The target is a DUF4398 domain-containing protein from Pseudomonadaceae.

Target sequence: MGCTSADPAPTAQMELSEQALAQAQTIVGDTPSVLLEAAVHKLVLAREKMAQRDFRAARMLAEQAELDARLAEVRVINEKQGLAITQLNRQIKSVRRELESLQ

Starting nanobody, numbered sequentially along the chain: QVQLVESGGGLVQAGGSLRLSCAASRRTSGILFIAWFRQAPGKEREFVAKIVKIIDRTTYGDSVKGRFTISRDKGKNTVYLQMDSLKPEDTAVYYCAAAGGFSGTDTERGYVYWGQGTQVTVSS

Co-folded model of the target and the binder:
Amino acid sequence: MGCTSADPAPTAQMELSEQALAQAQTIVGDTPSVLLEAAVHKLVLAREKMAQRDFRAARMLAEQAELDARLAEVRVINEKQGLAITQLNRQIKSVRRELESLQ
Amino acid sequence: QVQLVESGGGLVQAGGSLRLSCAASRRTSGILFIAWFRQAPGKEREFVAKIVKIIDRTTYGDSVKGRFTISRDKGKNTVYLQMDSLKPEDTAVYYCAAAGGFSGTDTERGYVYWGQGTQVTVSS
């Protein structure tokens, strides 16, 4: 169990995490997001760990950054979908009232 | 499209101070880093400072640490470079730049959007 110094550089995970962050930033936009801020912070730290050759820490931080970014994205998407459902329900009620008035 | 416009350059005596501004267009949602670079005549463009837009984390070039401060005004999409204790070797054209990704952000190659630059001249 003493081979942590032999961990390979997590270049694939770093790329995935950077890509996930870019996608999340596009979707979240200027909306405040604690999860997006956490993702950015963790990816900054992951890159510092890469420079120090601390690849286990870099991998863990990058994985956490990806998860935070994807969750930030999903929360914004869910919020937008909830607003759309609310608007549709108002339209349905309006149509129902019109149909009832023809009786 | 992001447009960057620098201002605040000028002539100042050694030991003095200047504050540069970089105003960005309204559409900055794809931008993660905003940075300052400088280029003296006959020299390569040099990294001065950067700020991570979302978390306001700052990084400085070795030649300016302790003398320059980068900051951001969230409400105005504006980034500032406060330059104190100026030296003649700080004389250069200062450029604002922006990047949407993490790769190469300590070098000019990592930045996609650039302003036209503002001249800073420090006289002895």
């Amino acid at each position: 169990m003493g081979c942590t110094s032999a961990d390979p550089a997590p270049t694939a995970q770093m790329e995935l995490s950077e890509q996930a962050l870019a996608q999340a930033q596009t979707i979240v936009g200027d909306t405040p997001s604690v999860l997006l801020e956490a993702a950015v912070h963790k990816l900054v730290l992951a890159r510092e760990k890469m420079a120090q050759r601390d690849f286990r820490a870099a991998r863990m931080l990058a994985e956490q950054a990806e998860l935070d970014a994807r969750l930030a994205e999903v929360r914004v998407i869910n919020e937008k979908q909830g607003l759309a459902i609310t608007q549709l329900n108002r339209q349905i009620k309006s149509v129902r009232r019109e149909l009832e008035s023809l009786q | 499209q992001v447009q960057l416009v620098e201002s605040g350059g000028g002539l100042v005596q050694a030991g003095g101070s200047l504050r540069l501004s970089c105003a960005a267009s309204r559409r900055t949602s794809g931008i993660l880093f905003i940075a300052w670079f400088r280029q003296a005549p006959g020299k390569e463009r040099e990294f001065v400072a950067k700020i991570v837009k979302i978390i306001d984390r700052t990084t400085y070039g070795d030649s300016v640490k302790g003398r320059f401060t980068i900051s951001r005004d969230k409400g105005k999409n504006t980034v500032y470079l406060q330059m104190d204790s100026l030296k003649p070797e700080d004389t250069a054209v200062y450029y604002c730049a922006a990047a949407g990704g993490f790769s190469g952000t300590d070098t000019e190659r990592g930045y996609v959007y650039w302003g036209q630059g503002t001249q800073v001249t420090v006289s002895s």

Every structure and binding outcome here is a computed prediction, not a measurement.

## Variant 1

Is the nanobody with L to F at position 32 and K to R at position 53 a better binder than the starting design?

Result: Yes, it is predicted to bind better and becomes the baseline, the design to beat. In CDR1, L32 rests against target Q25, whereas the larger F32 also reaches L21, A22 and V40. In CDR2, K53 has no stable contact, and R53 only grazes the target. Binder R57 trades its contacts with target V44 and E48 for a hydrogen bond to H41. Covering more nonpolar surface may help, but neither mutation is tested alone.

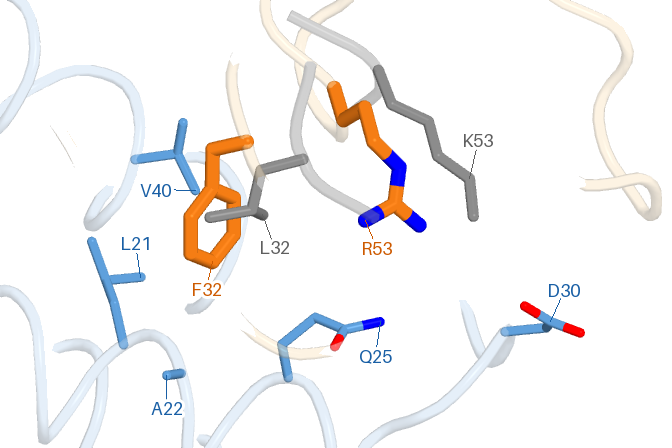
L to F at position 32 and K to R at position 53, with old side chains gray, new ones orange, and target L21, A22, Q25, D30 and V40 blue. Each close-up shows one of several predicted models, with close polar atoms joined by dashes; the text follows the consensus of the predictions, so the two can differ.

## Variant 2

Does binding survive I to D at position 55 intact?

Result: No, predicted binding weakens sharply. In CDR2, I55 lies against target E37, V40 and H41, while the variant finds no reliable pose. Aspartate probably loses that close fit and brings a like charge near E37.

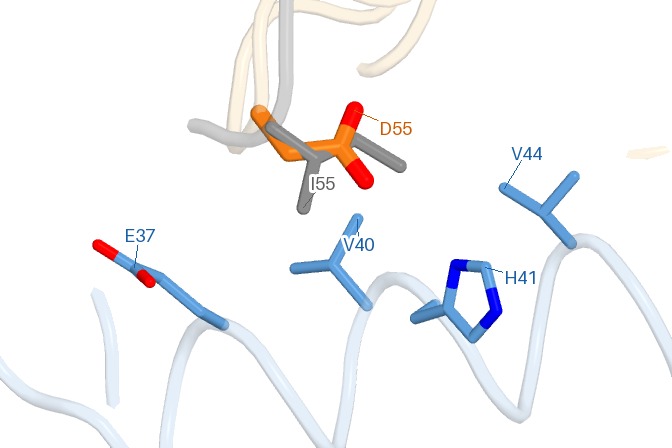
I to D at position 55, overlaid on the baseline pose beside target E37, V40 and H41.

## Variant 3

What is the verdict on F to Y at position 102: help, hindrance or neither?

Result: A major hindrance, the model predicts. In CDR3, F102 nestles among target E18, L21, V40, L43, V44 and R47. With tyrosine, no convincing complex forms, suggesting that this largely nonpolar patch cannot accommodate the added hydroxyl.

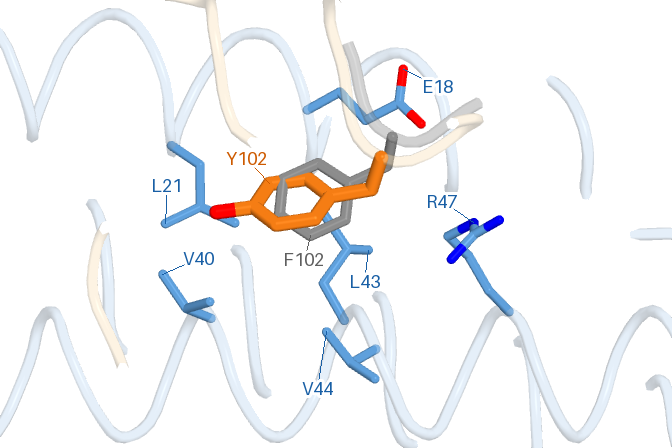
F to Y at position 102, with target E18, L21, V40, L43, V44 and R47.

## Variant 4

Does S to T at position 29 make a better binder than the baseline?

Result: No, they are predicted to be on par, so serine stays. Both CDR1 side chains carry a hydroxyl, and both residues hydrogen-bond to target T26. Threonine also touches target A22, without evident benefit.

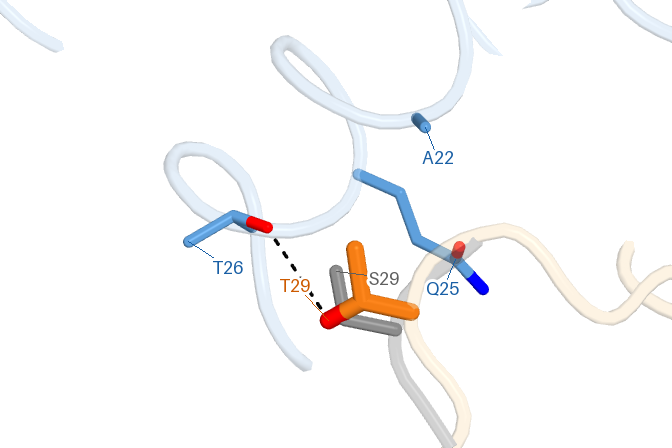
S to T at position 29, with target A22, Q25 and T26.

## Variant 5

Does binding hold up after I to R at position 55?

Result: No, it is predicted to weaken greatly. Packing against target E37, V40 and H41 gives way to an uncertain pose. Arginine could in principle pair with E37, so fit seems to matter more here than complementary charge.

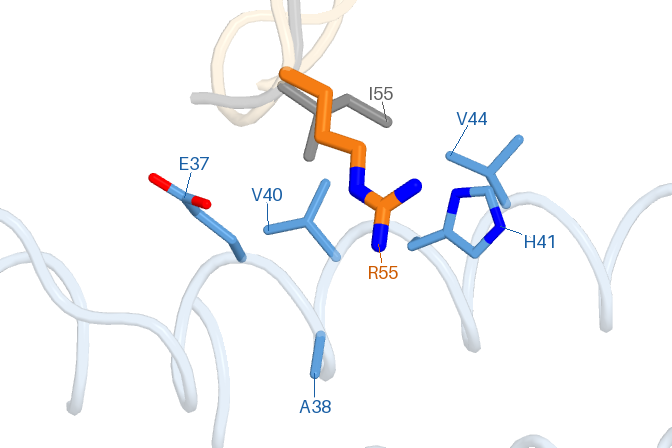
I to R at position 55, overlaid on the baseline pose beside target E37, V40 and H41.

## Variant 6

Is R to L at position 57 a help, a hindrance or neither?

Result: A predicted help, and it joins the baseline. In CDR2, R57 hydrogen-bonds to target H41, whereas L57 merely brushes target V44. The hydrogen bond appears dispensable, but the contacts do not explain the gain.

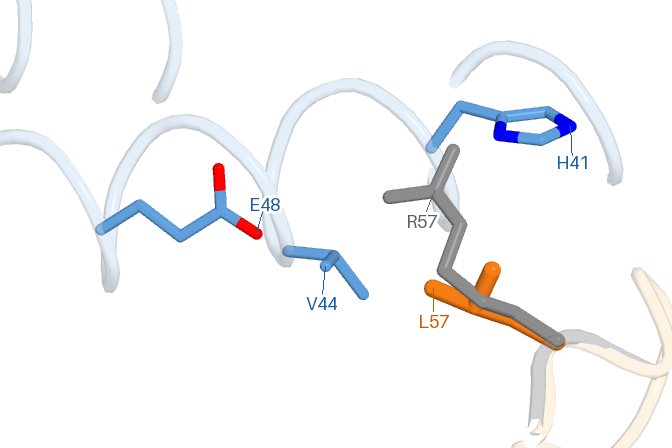
R to L at position 57, with target H41, V44 and E48.

## Variant 7

With binder L57 in place, does F to Y at position 102 beat the baseline?

Result: No, it is predicted to be a poorer binder. Y102 leaves the target patch around L21, L43 and V44 for T11, M14, E15 and M50. Binder F33 and V52 now meet target V44, but these gains apparently cannot replace the seated phenylalanine.

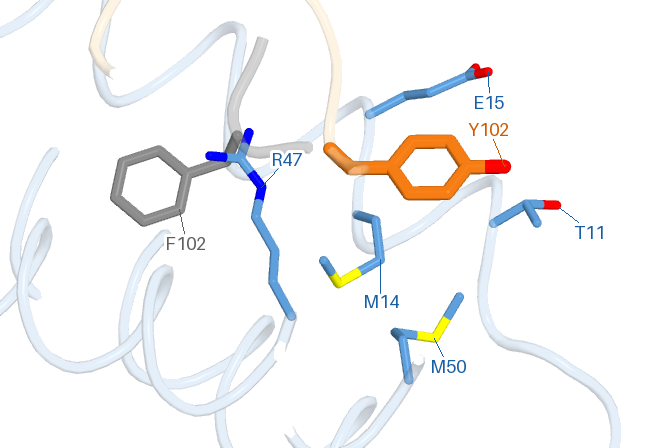
F to Y at position 102, with the baseline overlaid on the new pose near target T11, M14, E15 and M50.

## Variant 8

Does binding survive G to L at position 30 intact?

Result: No, computed binding falls steeply. The backbone of G30 in CDR1 hydrogen-bonds to target Q25. Leucine loses that bond and leans on target A22 instead. The loop may need glycine's small size or backbone freedom.

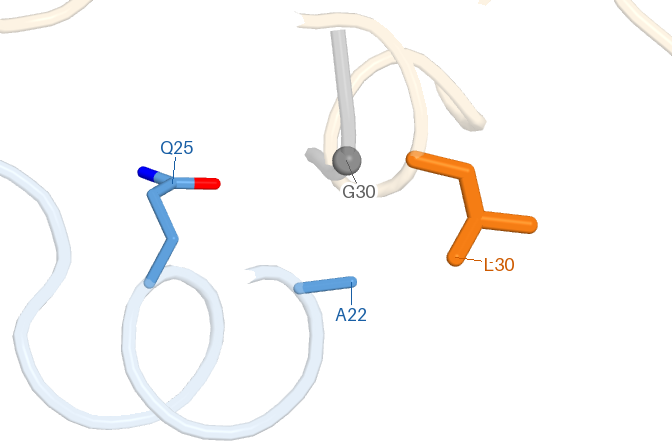
G to L at position 30, with target A22 and Q25.

## Variant 9

Does F to W at position 33 help, hinder or do neither?

Result: It severely hinders predicted binding. F33 in CDR1 sits against target R47, and the variant cannot be placed reliably. Tryptophan's double ring may be too bulky here.

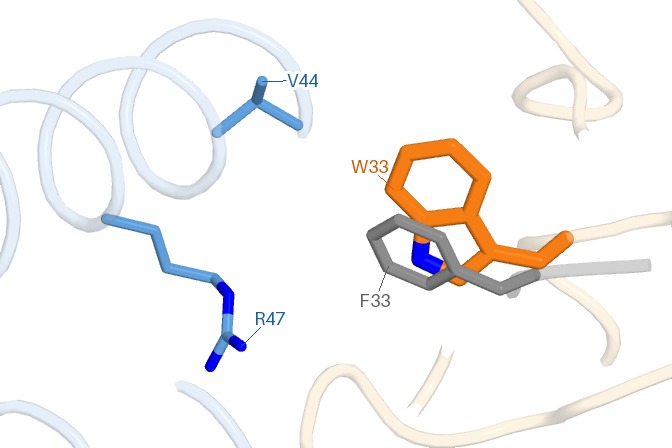
F to W at position 33, with target V44 and R47.

## Variant 10

Is the version with F to D at position 102 a better binder than the baseline?

Result: No, it is predicted to be far poorer. Binder F102 combines broad packing with backbone hydrogen bonds to target E18 and R47, while aspartate yields no dependable pose. A small, charged group is presumably a poor cover for target L21, L43 and V44.

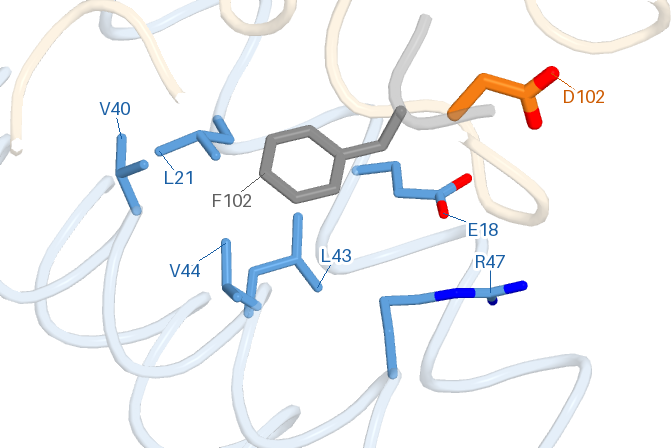
F to D at position 102, with target E18, L21, V40, L43, V44 and R47.

## Variant 11

Does binding come through G to L at position 101 intact?

Result: No, it weakens greatly in the model. G101 in CDR3 only skims target E18, yet leucine leaves the pose unresolved. A side chain here may crowd the interface or distort the loop that presents F102.

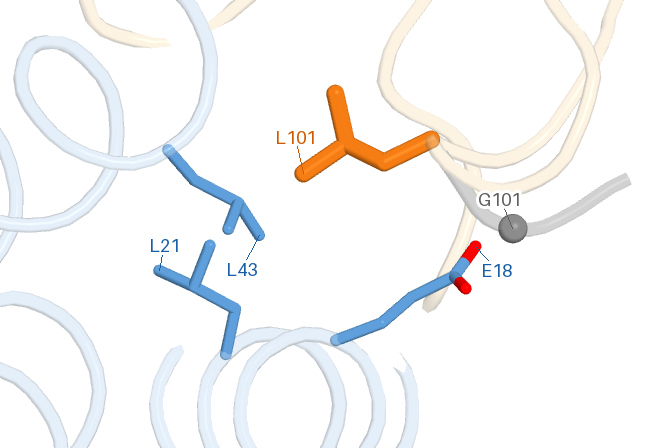
G to L at position 101, overlaid on the baseline pose beside target E18, L21 and L43.

## Variant 12

What is the verdict on T to Y at position 28: help, hindrance or neither?

Result: A help to predicted binding, and it is carried forward. Both CDR1 residues only graze target Q25, and binder F102 loses its contact with target V40 and its backbone bond to R47. The contacts leave this improvement unexplained.

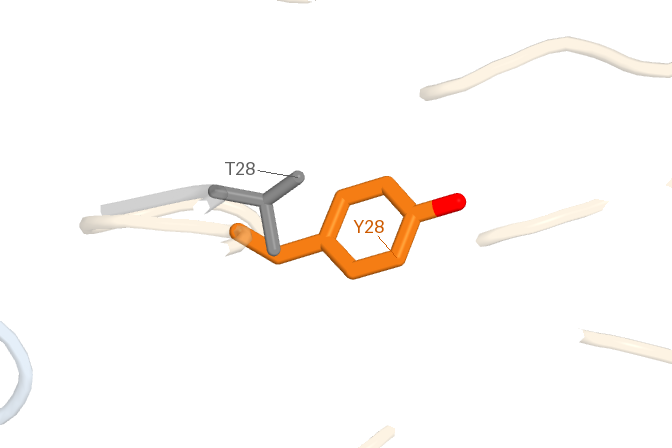
T to Y at position 28, with no target residue close enough to draw.

## Variant 13

Does I to F at position 54 make a better binder than the baseline?

Result: Yes, it is predicted to, and it becomes the new baseline. In CDR2, I54 touches target L36, E37 and V40, whereas F54 lies against target Q25. Binder V52 gains contact with target V44, and binder R53 forms a salt bridge with target D30. The benefit may come from this wider resettling of the loop.

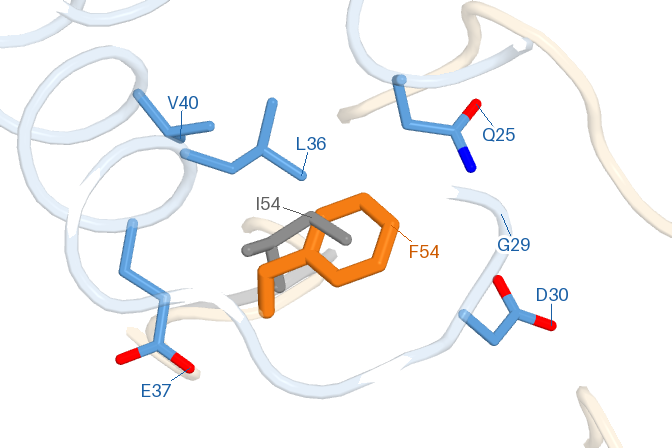
I to F at position 54, with target Q25, D30, L36, E37 and V40.

## Variant 14

Does binding survive S to Y at position 103 intact?

Result: No, predicted binding drops sharply. S103 in CDR3 hydrogen-bonds to target R47, while tyrosine makes no lasting contact. Binder S29 also loses its bond to target T26, suggesting that the bulky ring disturbs the interface beyond its own loop.

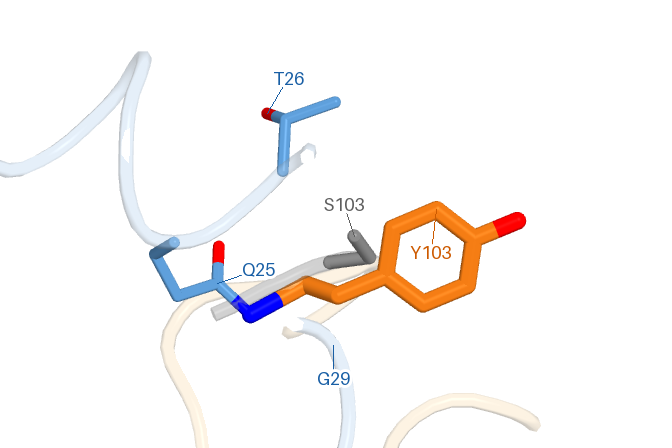
S to Y at position 103, with the baseline overlaid on the new pose near target Q25, T26 and G29.

## Variant 15

Is G to N at position 30 a help, a hindrance or neither?

Result: A large predicted hindrance. Glycine's backbone bond to target Q25 gives way to an unsettled pose. Polar asparagine fails as nonpolar leucine does, which points to size or backbone shape.

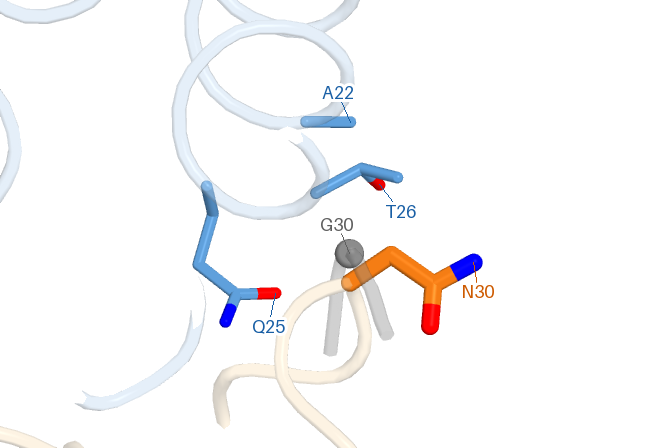
G to N at position 30, overlaid on the baseline pose beside target A22, Q25 and T26.

## Variant 16

Is the version with R to Q at position 27 a better binder than the baseline?

Result: No, it is predicted to be much poorer. R27 in CDR1 only just reaches target D30, and glutamine has no consistent partner. Lost charge attraction may contribute, but so faint a contact hardly explains so large a drop.

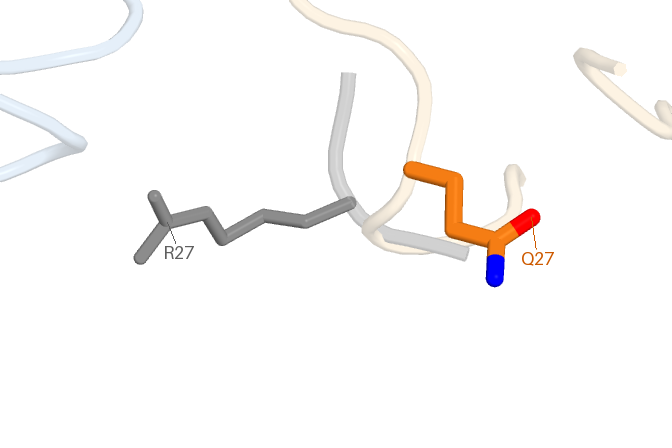
R to Q at position 27, with the baseline overlaid on the new pose and no target residue close enough to draw.

## Variant 17

Does binding hold up after I to L at position 55?

Result: No, modelled binding weakens severely. Isoleucine fits against target E37, V40 and H41, but leucine gives no trustworthy pose. Both are nonpolar and equal in size, so isoleucine's branching near the backbone probably matters.

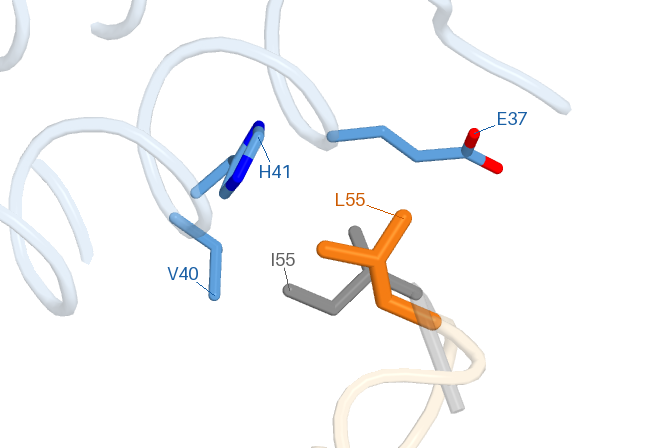
I to L at position 55, with target E37, V40 and H41.

## Variant 18

Together, do I to N at position 55 and G to I at position 101 help, hinder or do neither?

Result: They greatly hinder predicted binding. Binder I55 sits on target E37, V40 and H41, and binder G101 brushes target E18, but the variant has no clear pose. Other mutations at each position fail alone, so either could be responsible.

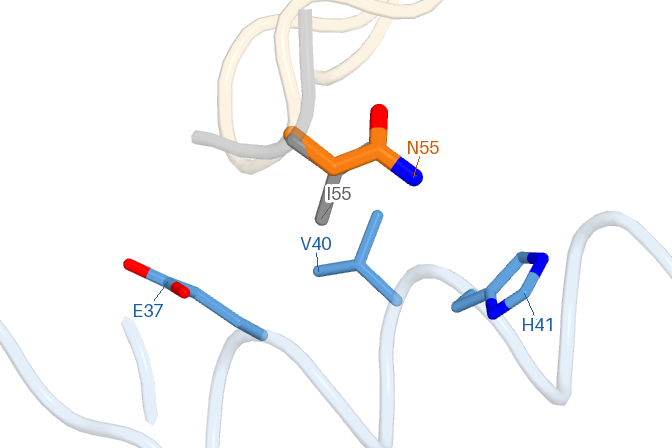
I to N at position 55, overlaid on the baseline pose beside target E37, V40 and H41.

## What does this target want?

Variant 13 is the best overall, with a confidently modelled interface and far better predicted binding than the start. Its mutations leave it with Y28, F32, R53, F54 and L57.

Final sequence: QVQLVESGGGLVQAGGSLRLSCAASRRYSGIFFIAWFRQAPGKEREFVAKIVRFIDLTTYGDSVKGRFTISRDKGKNTVYLQMDSLKPEDTAVYYCAAAGGFSGTDTERGYVYWGQGTQVTVSS

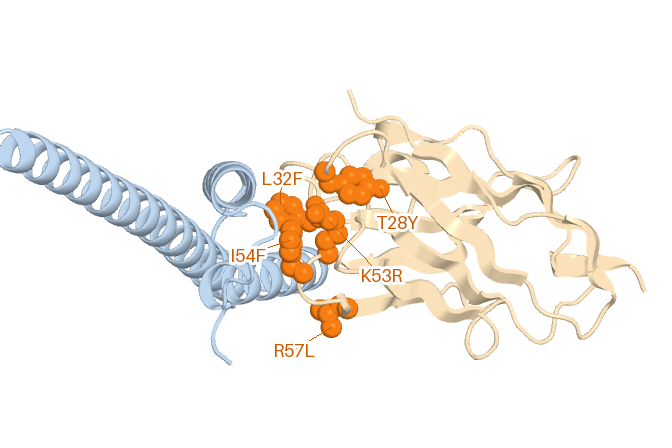
The final complex, with the target pale blue, the binder pale orange and the mutated side chains as orange spheres.

The predictions favor closely fitted nonpolar side chains on the target's helices: binder F32 on target L21, A22, Q25 and V40; binder F54 on target Q25; binder I55 on target E37, V40 and H41; and binder F102 on the target patch around L21, L43 and V44. Around these, binder S29, G30 and S103 hydrogen-bond to target T26, Q25 and R47 respectively, and binder R53 pairs with target D30.

They also favor binder R27, Y28 and L57, for less clear reasons, and tolerate threonine at position 29. They argue against replacing I55 or F102, even with close relatives, adding side chains at G30 or G101, and enlarging F33 or S103.